Scientist: A leucine on one of the target's helices stands out, with a run of small hydrophobic residues and an aspartate just beyond it. The target is the phosphate regulon response regulator PhoB from unclassified Parcubacteria, possibly a single domain of it: MKKILIAEDDTLLRTVLANQFALSGFEVITAQDGEEGVEKYFSEKPDAVVLDVMMPKKSGLEMMEEIRTMAPLAATPFVVLSNSNELEHVARAADSGVIAYLIKSDPQITAVVNLIKEHLSKPKPADS

The starting design is a 79-residue minibinder: SKRRRKLKKKLKELLQAREEEKADDAEEKAKDIIRALKKSDDKEDKFILRILRVILRMIRNPGVKFVVIDYIKIIIEYL

This is the structural model for those sequences.
Amino acid sequence: MKKILIAEDDTLLRTVLANQFALSGFEVITAQDGEEGVEKYFSEKPDAVVLDVMMPKKSGLEMMEEIRTMAPLAATPFVVLSNSNELEHVARAADSGVIAYLIKSDPQITAVVNLIKEHLSKPKPADS
Amino acid sequence: SKRRRKLKKKLKELLQAREEEKADDAEEKAKDIIRALKKSDDKEDKFILRILRVILRMIRNPGVKFVVIDYIKIIIEYL
């Protein structure tokens, strides 16, 4: 069973995402802010992460950057869900190696589950 | 500038390929642009390169087609 970490401070959206991933066969771990997100990434060792940019205590961008600094060889896929498509935020996310940067909307919420499932079904390349 | 005009033209060709559902062609055009931008020392080119790497990761996925199209359009407008 694949494990997903969902870092989202909005309780309704966090619950919707958790239900969508659970229905798709994931074990779901949630975080309400970026500090909890970093903590649970290392304690729960999820197979993938979905996160919001705007969260209290630590933004999603800061969360990703901290995780990549602390575990630079981890191949864990990250997907960003955001209210906006500001190019600077997209560029910072790209520096952290996200597999997608999506907008918070009903079609994109469904797409994130499928995108992560597809990514996790691929053979991993050997580290060099 | 001549550099900026050439980049914008290639981005418009990329946009057209994705809008026409030519996923293989769009992926190859995106890779070509990325290769060209990797050779540049221009700050604007480096910024665009960072964004195109995410676009490349999404470019073949039909579920996020309009996200990809929108980002390409936003880059063109930025230039």

How do the two meet?

Colleague: Binder helices 3 and 4 cover the target helix bearing Leu87, Val90, Ala91, Ala94 and Asp95, and the strand from Ala100 to Ile103. All the structures and outcomes here are computed predictions, with no experimental check.

Scientist: What happens with the binder mutations R50W and V67T together?

Colleague: Predicted affinity falls sharply, and the candidate has no reliable docked position. In the parent sequence, Arg50 on helix 3 forms a salt bridge with target Asp95 and touches Ala91, while Val67 on helix 4 meets Leu102 and Gln108. Tryptophan cannot supply that charge, a plausible cause, but the two mutations can't be separated.

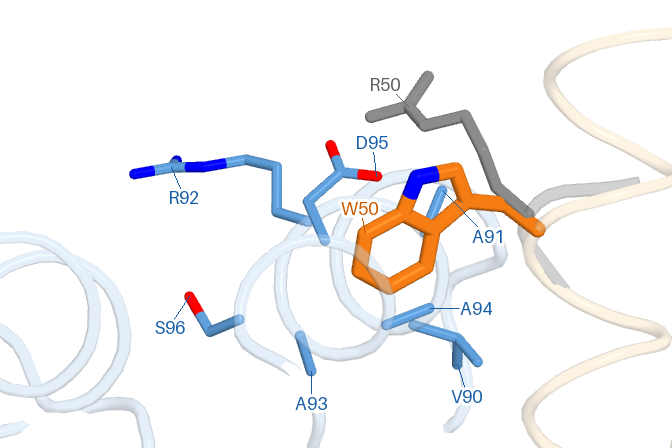
R50W overlaid on the parent's pose near Ala91 and Asp95, with the old side chain gray, the new one orange and target residues blue. These views use one predicted model apiece and draw its polar contacts as dashes; the text follows the consensus of the predictions, so the two can differ.

Scientist: And F47H, on helix 3?

Colleague: It brings a large fall in predicted affinity, again without a dependable pose. Phe47 lies against the target's Leu87, Glu88 and Ala91. Histidine is also a flat ring, but smaller and more polar, so it probably makes a poor cover for this largely hydrophobic patch.

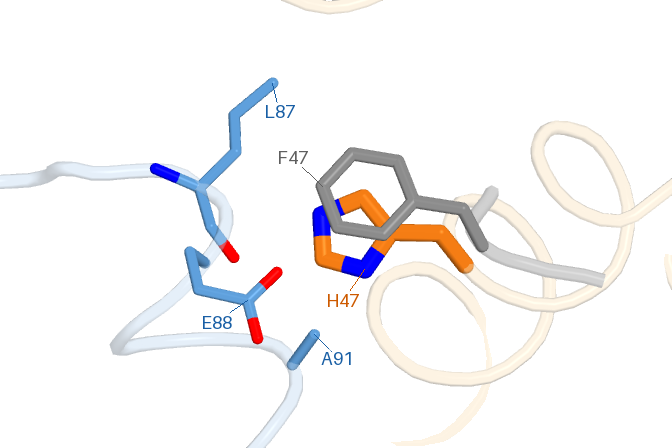
F47H overlaid on the parent's pose beside target Leu87, Glu88 and Ala91.

Scientist: What does V67S do?

Colleague: Predicted affinity rises, and this becomes the parent sequence. Ser67 keeps valine's contact with target Leu102, gives up Gln108 and hydrogen bonds to the backbone of Ile103. A small hydroxyl seems well suited to this strand's backbone. Binder Met58 and Asp70 also reach Tyr101 and Ile103 respectively, while binder Tyr71 leaves Asn85 and trades its hydrogen bond to the Tyr101 backbone for packing against that residue.

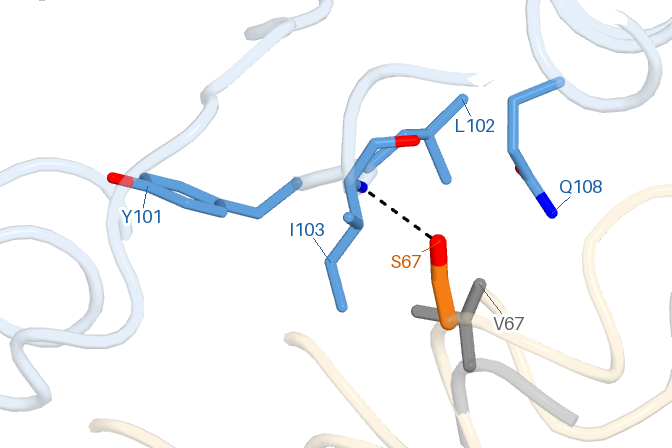
V67S with target Tyr101, Leu102, Ile103 and Gln108.

Scientist: How about V64L, on helix 4?

Colleague: Predicted affinity drops steeply, and the binder can't be placed with confidence. Val64 rests against target Leu102. Leucine is just as hydrophobic but reaches farther, which suggests there is little spare room here.

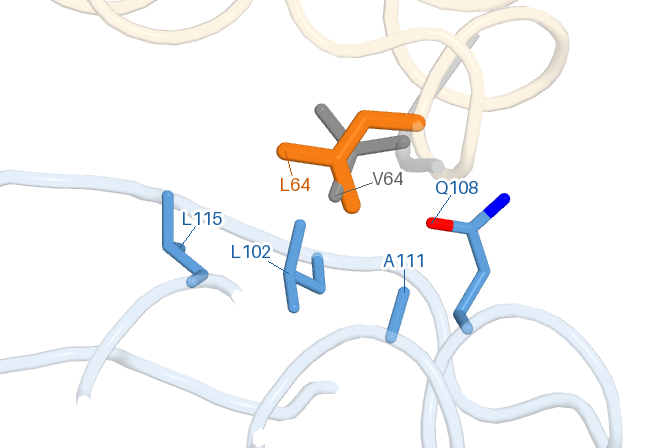
V64L among target Leu102, Gln108, Ala111 and Leu115.

Scientist: What if the candidate carries F47L?

Colleague: The fall in predicted affinity is large. Leu47 still touches target Leu87 but misses Glu88 and Ala91, and binder Ile75 loses Leu87. Hydrophobicity alone appears insufficient, since the broad phenyl ring spans a turn of the target helix that leucine doesn't.

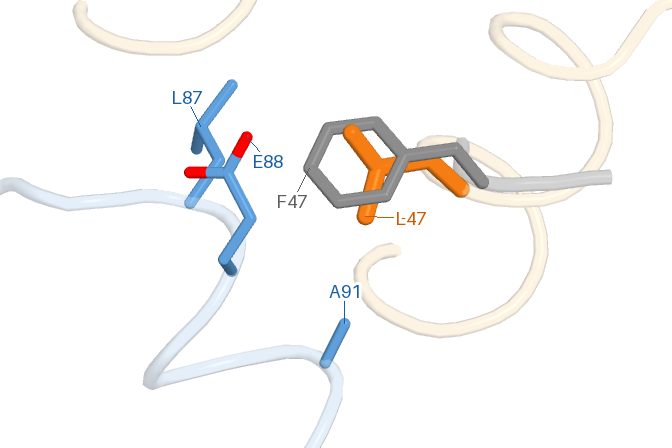
F47L next to target Leu87, Glu88 and Ala91.

Scientist: Where does Y71I leave things?

Colleague: With a rise in predicted affinity, so it is carried forward. On helix 4, Ile71 meets the same target residues as the tyrosine: Val90, Tyr101 and Ile103. Binder Val54 actually loses Val98, so the contacts don't explain the gain. Perhaps a compact aliphatic side chain fits more easily between the target's helix and strand.

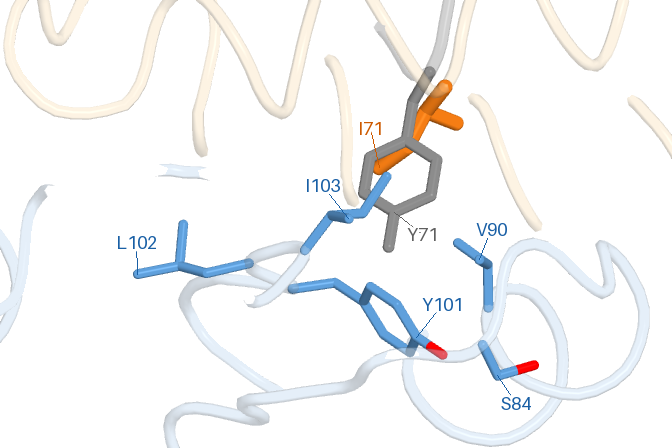
Y71I with target Val90, Tyr101 and Ile103.

Scientist: And F47I?

Colleague: Predicted affinity falls a long way. Of phenylalanine's partners, Ile47 only grazes Ala91. Binder Phe66 gains target Pro107, but Arg50 slips off Ala91, Arg57 off Gly97 and Ile75 off Leu87. Together with histidine and leucine, this points to a need for a side chain both broad and nonpolar.

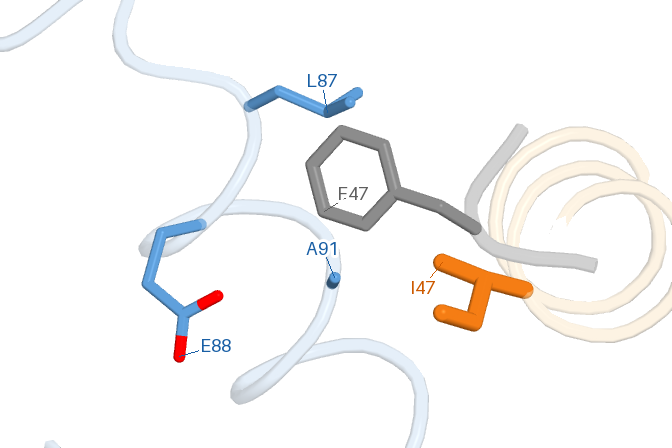
F47I near target Leu87, Glu88 and Ala91.

Scientist: What comes of pairing R50H with S67N?

Colleague: A steep fall in predicted affinity, with no trustworthy pose. Histidine is shorter than arginine and mostly neutral, so it is unlikely to keep the salt bridge to target Asp95. Asparagine may be too bulky to copy serine's hydrogen bond to the Ile103 backbone. Either or both could be responsible.

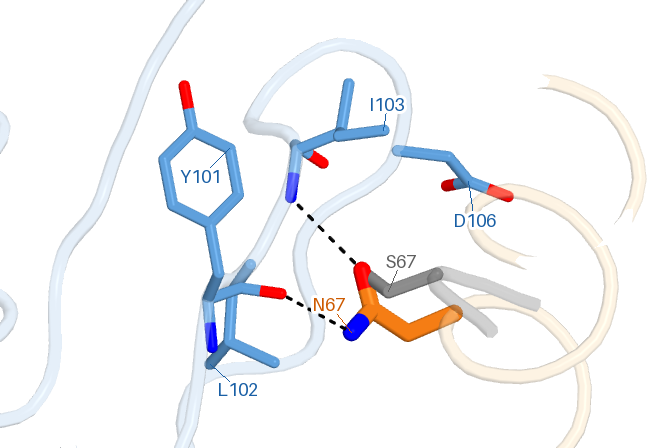
S67N with target Tyr101, Leu102, Ile103 and Asp106.

Scientist: How do I51V and V64T fare together?

Colleague: Predicted affinity rises, and both join the parent sequence. Val51 on helix 3 retains isoleucine's contacts with target Leu87, Val90 and Ala91. Thr64, close to valine in size, stays against Leu102. The gains are on helix 4, where the Gly63 backbone and Ser67 hydrogen bond to target Gln108, and Phe66 reaches Pro107. The binder may settle more closely, though neither mutation can take the credit alone.

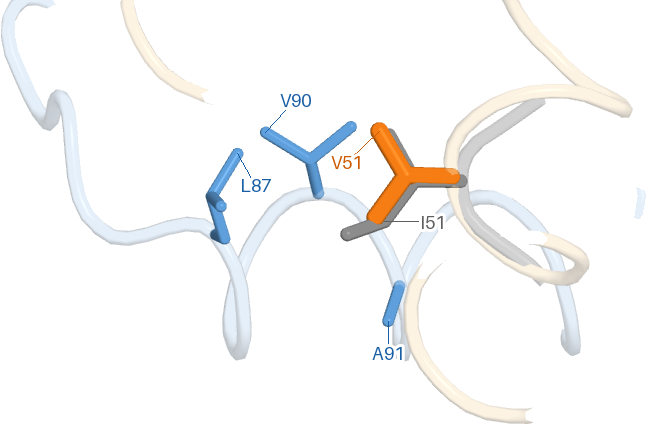
I51V against target Leu87, Val90 and Ala91.

Scientist: What about R50Y, N61L, I71Y and I75D in one candidate?

Colleague: Predicted affinity falls heavily, and the docking becomes uncertain. Tyr50 removes the charge facing target Asp95. Leu61 replaces a loop asparagine that only brushes Leu115 and Glu118. Tyr71 reverses the earlier favorable mutation beside Tyr101, and Asp75 puts a charge where isoleucine touched Leu87. With so many liabilities, none can be singled out.

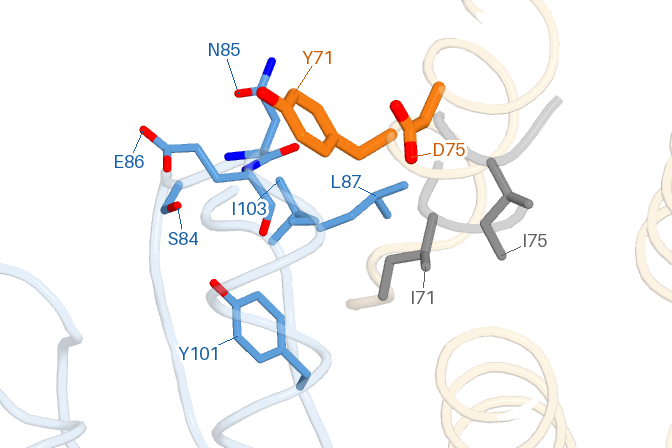
I71Y and I75D overlaid on the parent's pose near target Leu87, Tyr101 and Ile103.

Scientist: Does V54L change anything?

Colleague: Predicted affinity stays about level, so the parent sequence is unchanged. On helix 3, Leu54 keeps target Ala94 and exchanges Ala100 for Val98. Binder Ile71 gains Val90 as Val51 loses it. The hydrophobic contacts appear to be reshuffled without net benefit.

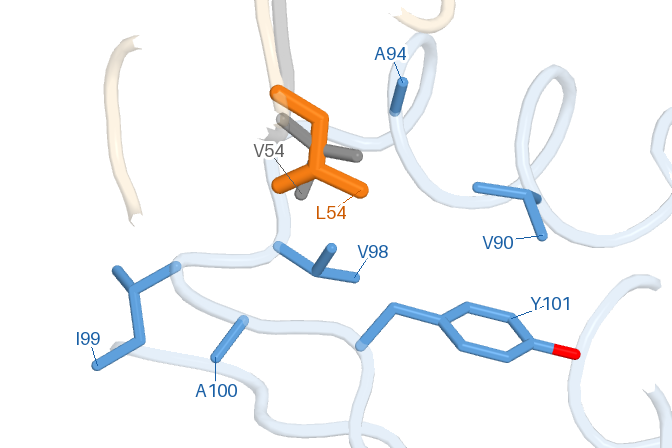
V54L among target Val90, Ala94, Val98 and Ala100.

Scientist: And Y78F, near the end of helix 4?

Colleague: There is no real shift in predicted affinity, and Tyr78 stays. Either ring lies against target Leu87, so the hydroxyl seems to contribute little.

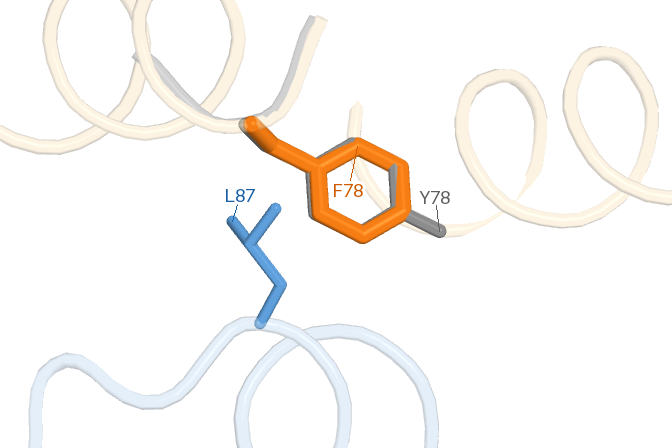
Y78F beside target Leu87.

Scientist: What is the result of R50E with R57V?

Colleague: Predicted affinity falls drastically, and no convincing complex emerges. Glu50 would face target Asp95 with a like charge. Val57 cannot make the hydrogen bonds that Arg57, also on helix 3, forms with the backbone of Ala94 and Val98, and it may miss Gly97 too. Every candidate that replaces Arg50 has lost its pose, though each carries another mutation as well.

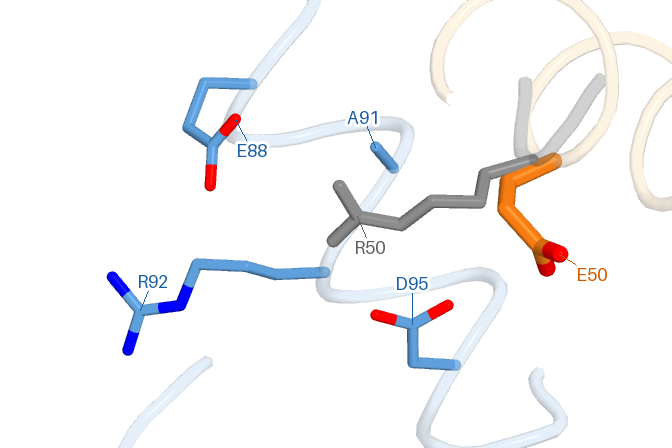
R50E overlaid on the parent's pose near target Glu88, Ala91, Arg92 and Asp95.

Scientist: How does K6R do?

Colleague: Predicted affinity is essentially unchanged, and the mutation isn't kept. The position is on helix 1, where neither lysine nor arginine makes lasting contact with the target, and the charge is the same.

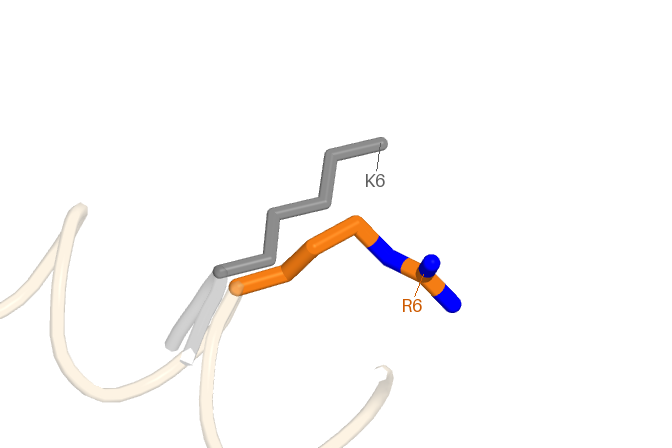
K6R, with no target residue close enough to be drawn.

Scientist: Suppose L11V, V54L, G63I and I74M come together?

Colleague: Predicted affinity rises, giving a new parent sequence. Gly63 offered a backbone hydrogen bond to target Gln108, whereas Ile63 lies against Ala111, Asn114 and Leu115 on another target helix. Met74 adds Glu86 to isoleucine's contacts with Asn85 and Leu87. Binder Thr64 gains Leu115, and Phe66 gains Ile103 and Ser105, although Ser67 loses its bond to Gln108.

Leu54 again trades Ala100 for Val98, which was neutral on its own, and position 11 on helix 1 remains without steady target contact. The wider coverage by helix 4 is thus a likely explanation, but no candidate isolates it.

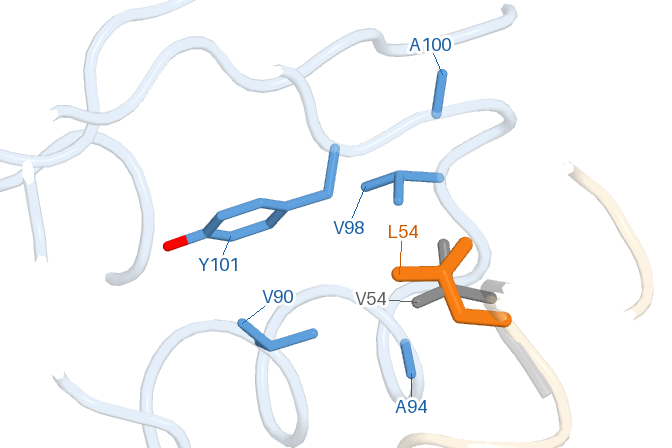
V54L with target Val90, Ala94, Val98, Ala100 and Tyr101.

Scientist: And L54F with I63A?

Colleague: Predicted affinity falls markedly. Phe54 adds target Val90, Ala100 and Tyr101 to leucine's Ala94 and Val98, yet its binder neighbors lose ground: Arg50 leaves Ala91, Val51 leaves Val90 and Met58 leaves Tyr101. The ring may wedge the surfaces apart. Meanwhile Ala63 keeps only Leu115, giving up Ala111 and Asn114, so either mutation could account for the loss.

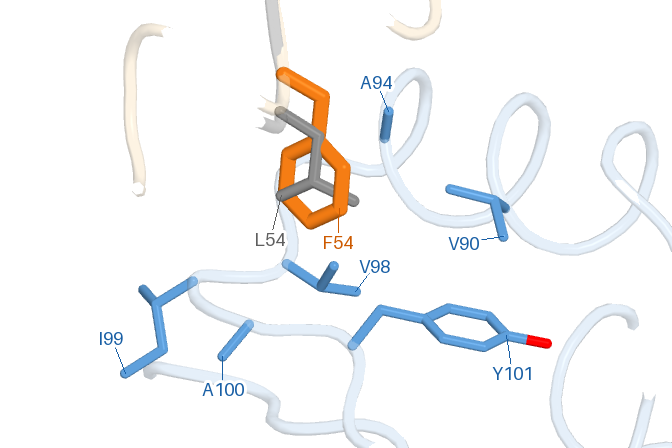
L54F among target Val90, Ala94, Val98, Ala100 and Tyr101.

Scientist: Which design comes out best overall?

Colleague: The one carrying L11V, I51V, V54L, G63I, V64T, V67S, Y71I and I74M. Its interface is modelled with confidence, and its predicted affinity is far above the start's. Its sequence is: SKRRRKLKKKVKELLQAREEEKADDAEEKAKDIIRALKKSDDKEDKFILRVLRLILRMIRNPITKFSVIDIIKMIIEYL

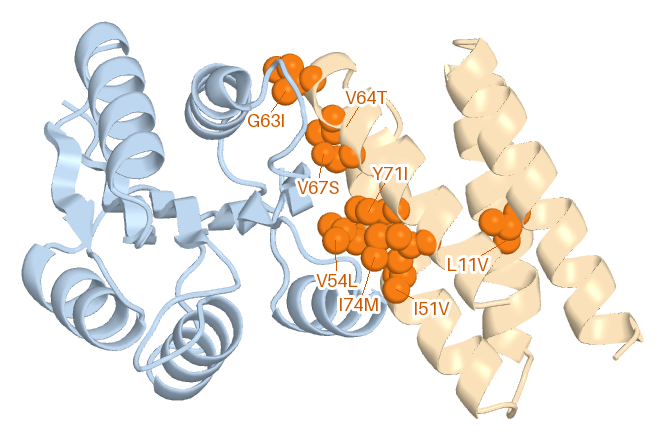
The final complex, with the target pale blue, the binder pale orange and side chains that differ from the start as orange spheres.

Scientist: So what does this target want from a binder?

Colleague: The predictions favor a hydrophobic cover for target Leu87, Val90 and Ala91. Phenylalanine at binder position 47 is the best-supported requirement, assisted by Val51, Met74, Ile75 and either tyrosine or phenylalanine at 78. They also appear to favor Arg50 opposite Asp95 and Arg57 at the Val98 backbone, although neither is mutated alone.

Along the target strand, modest size is preferred: valine or threonine at 64 against Leu102, serine at 67 for the Ile103 backbone, and isoleucine at 71 against Val90 and Tyr101. Valine or leucine serves at 54, and Ile63 plausibly helps by extending the interface to Ala111, Asn114 and Leu115.

The predictions argue against smaller or more polar residues at 47 and against leucine at 64. With less certainty, they discourage removing the charge at 50, placing a charge beside target Leu87, or combining a ring at 54 with a trimmed side chain at 63.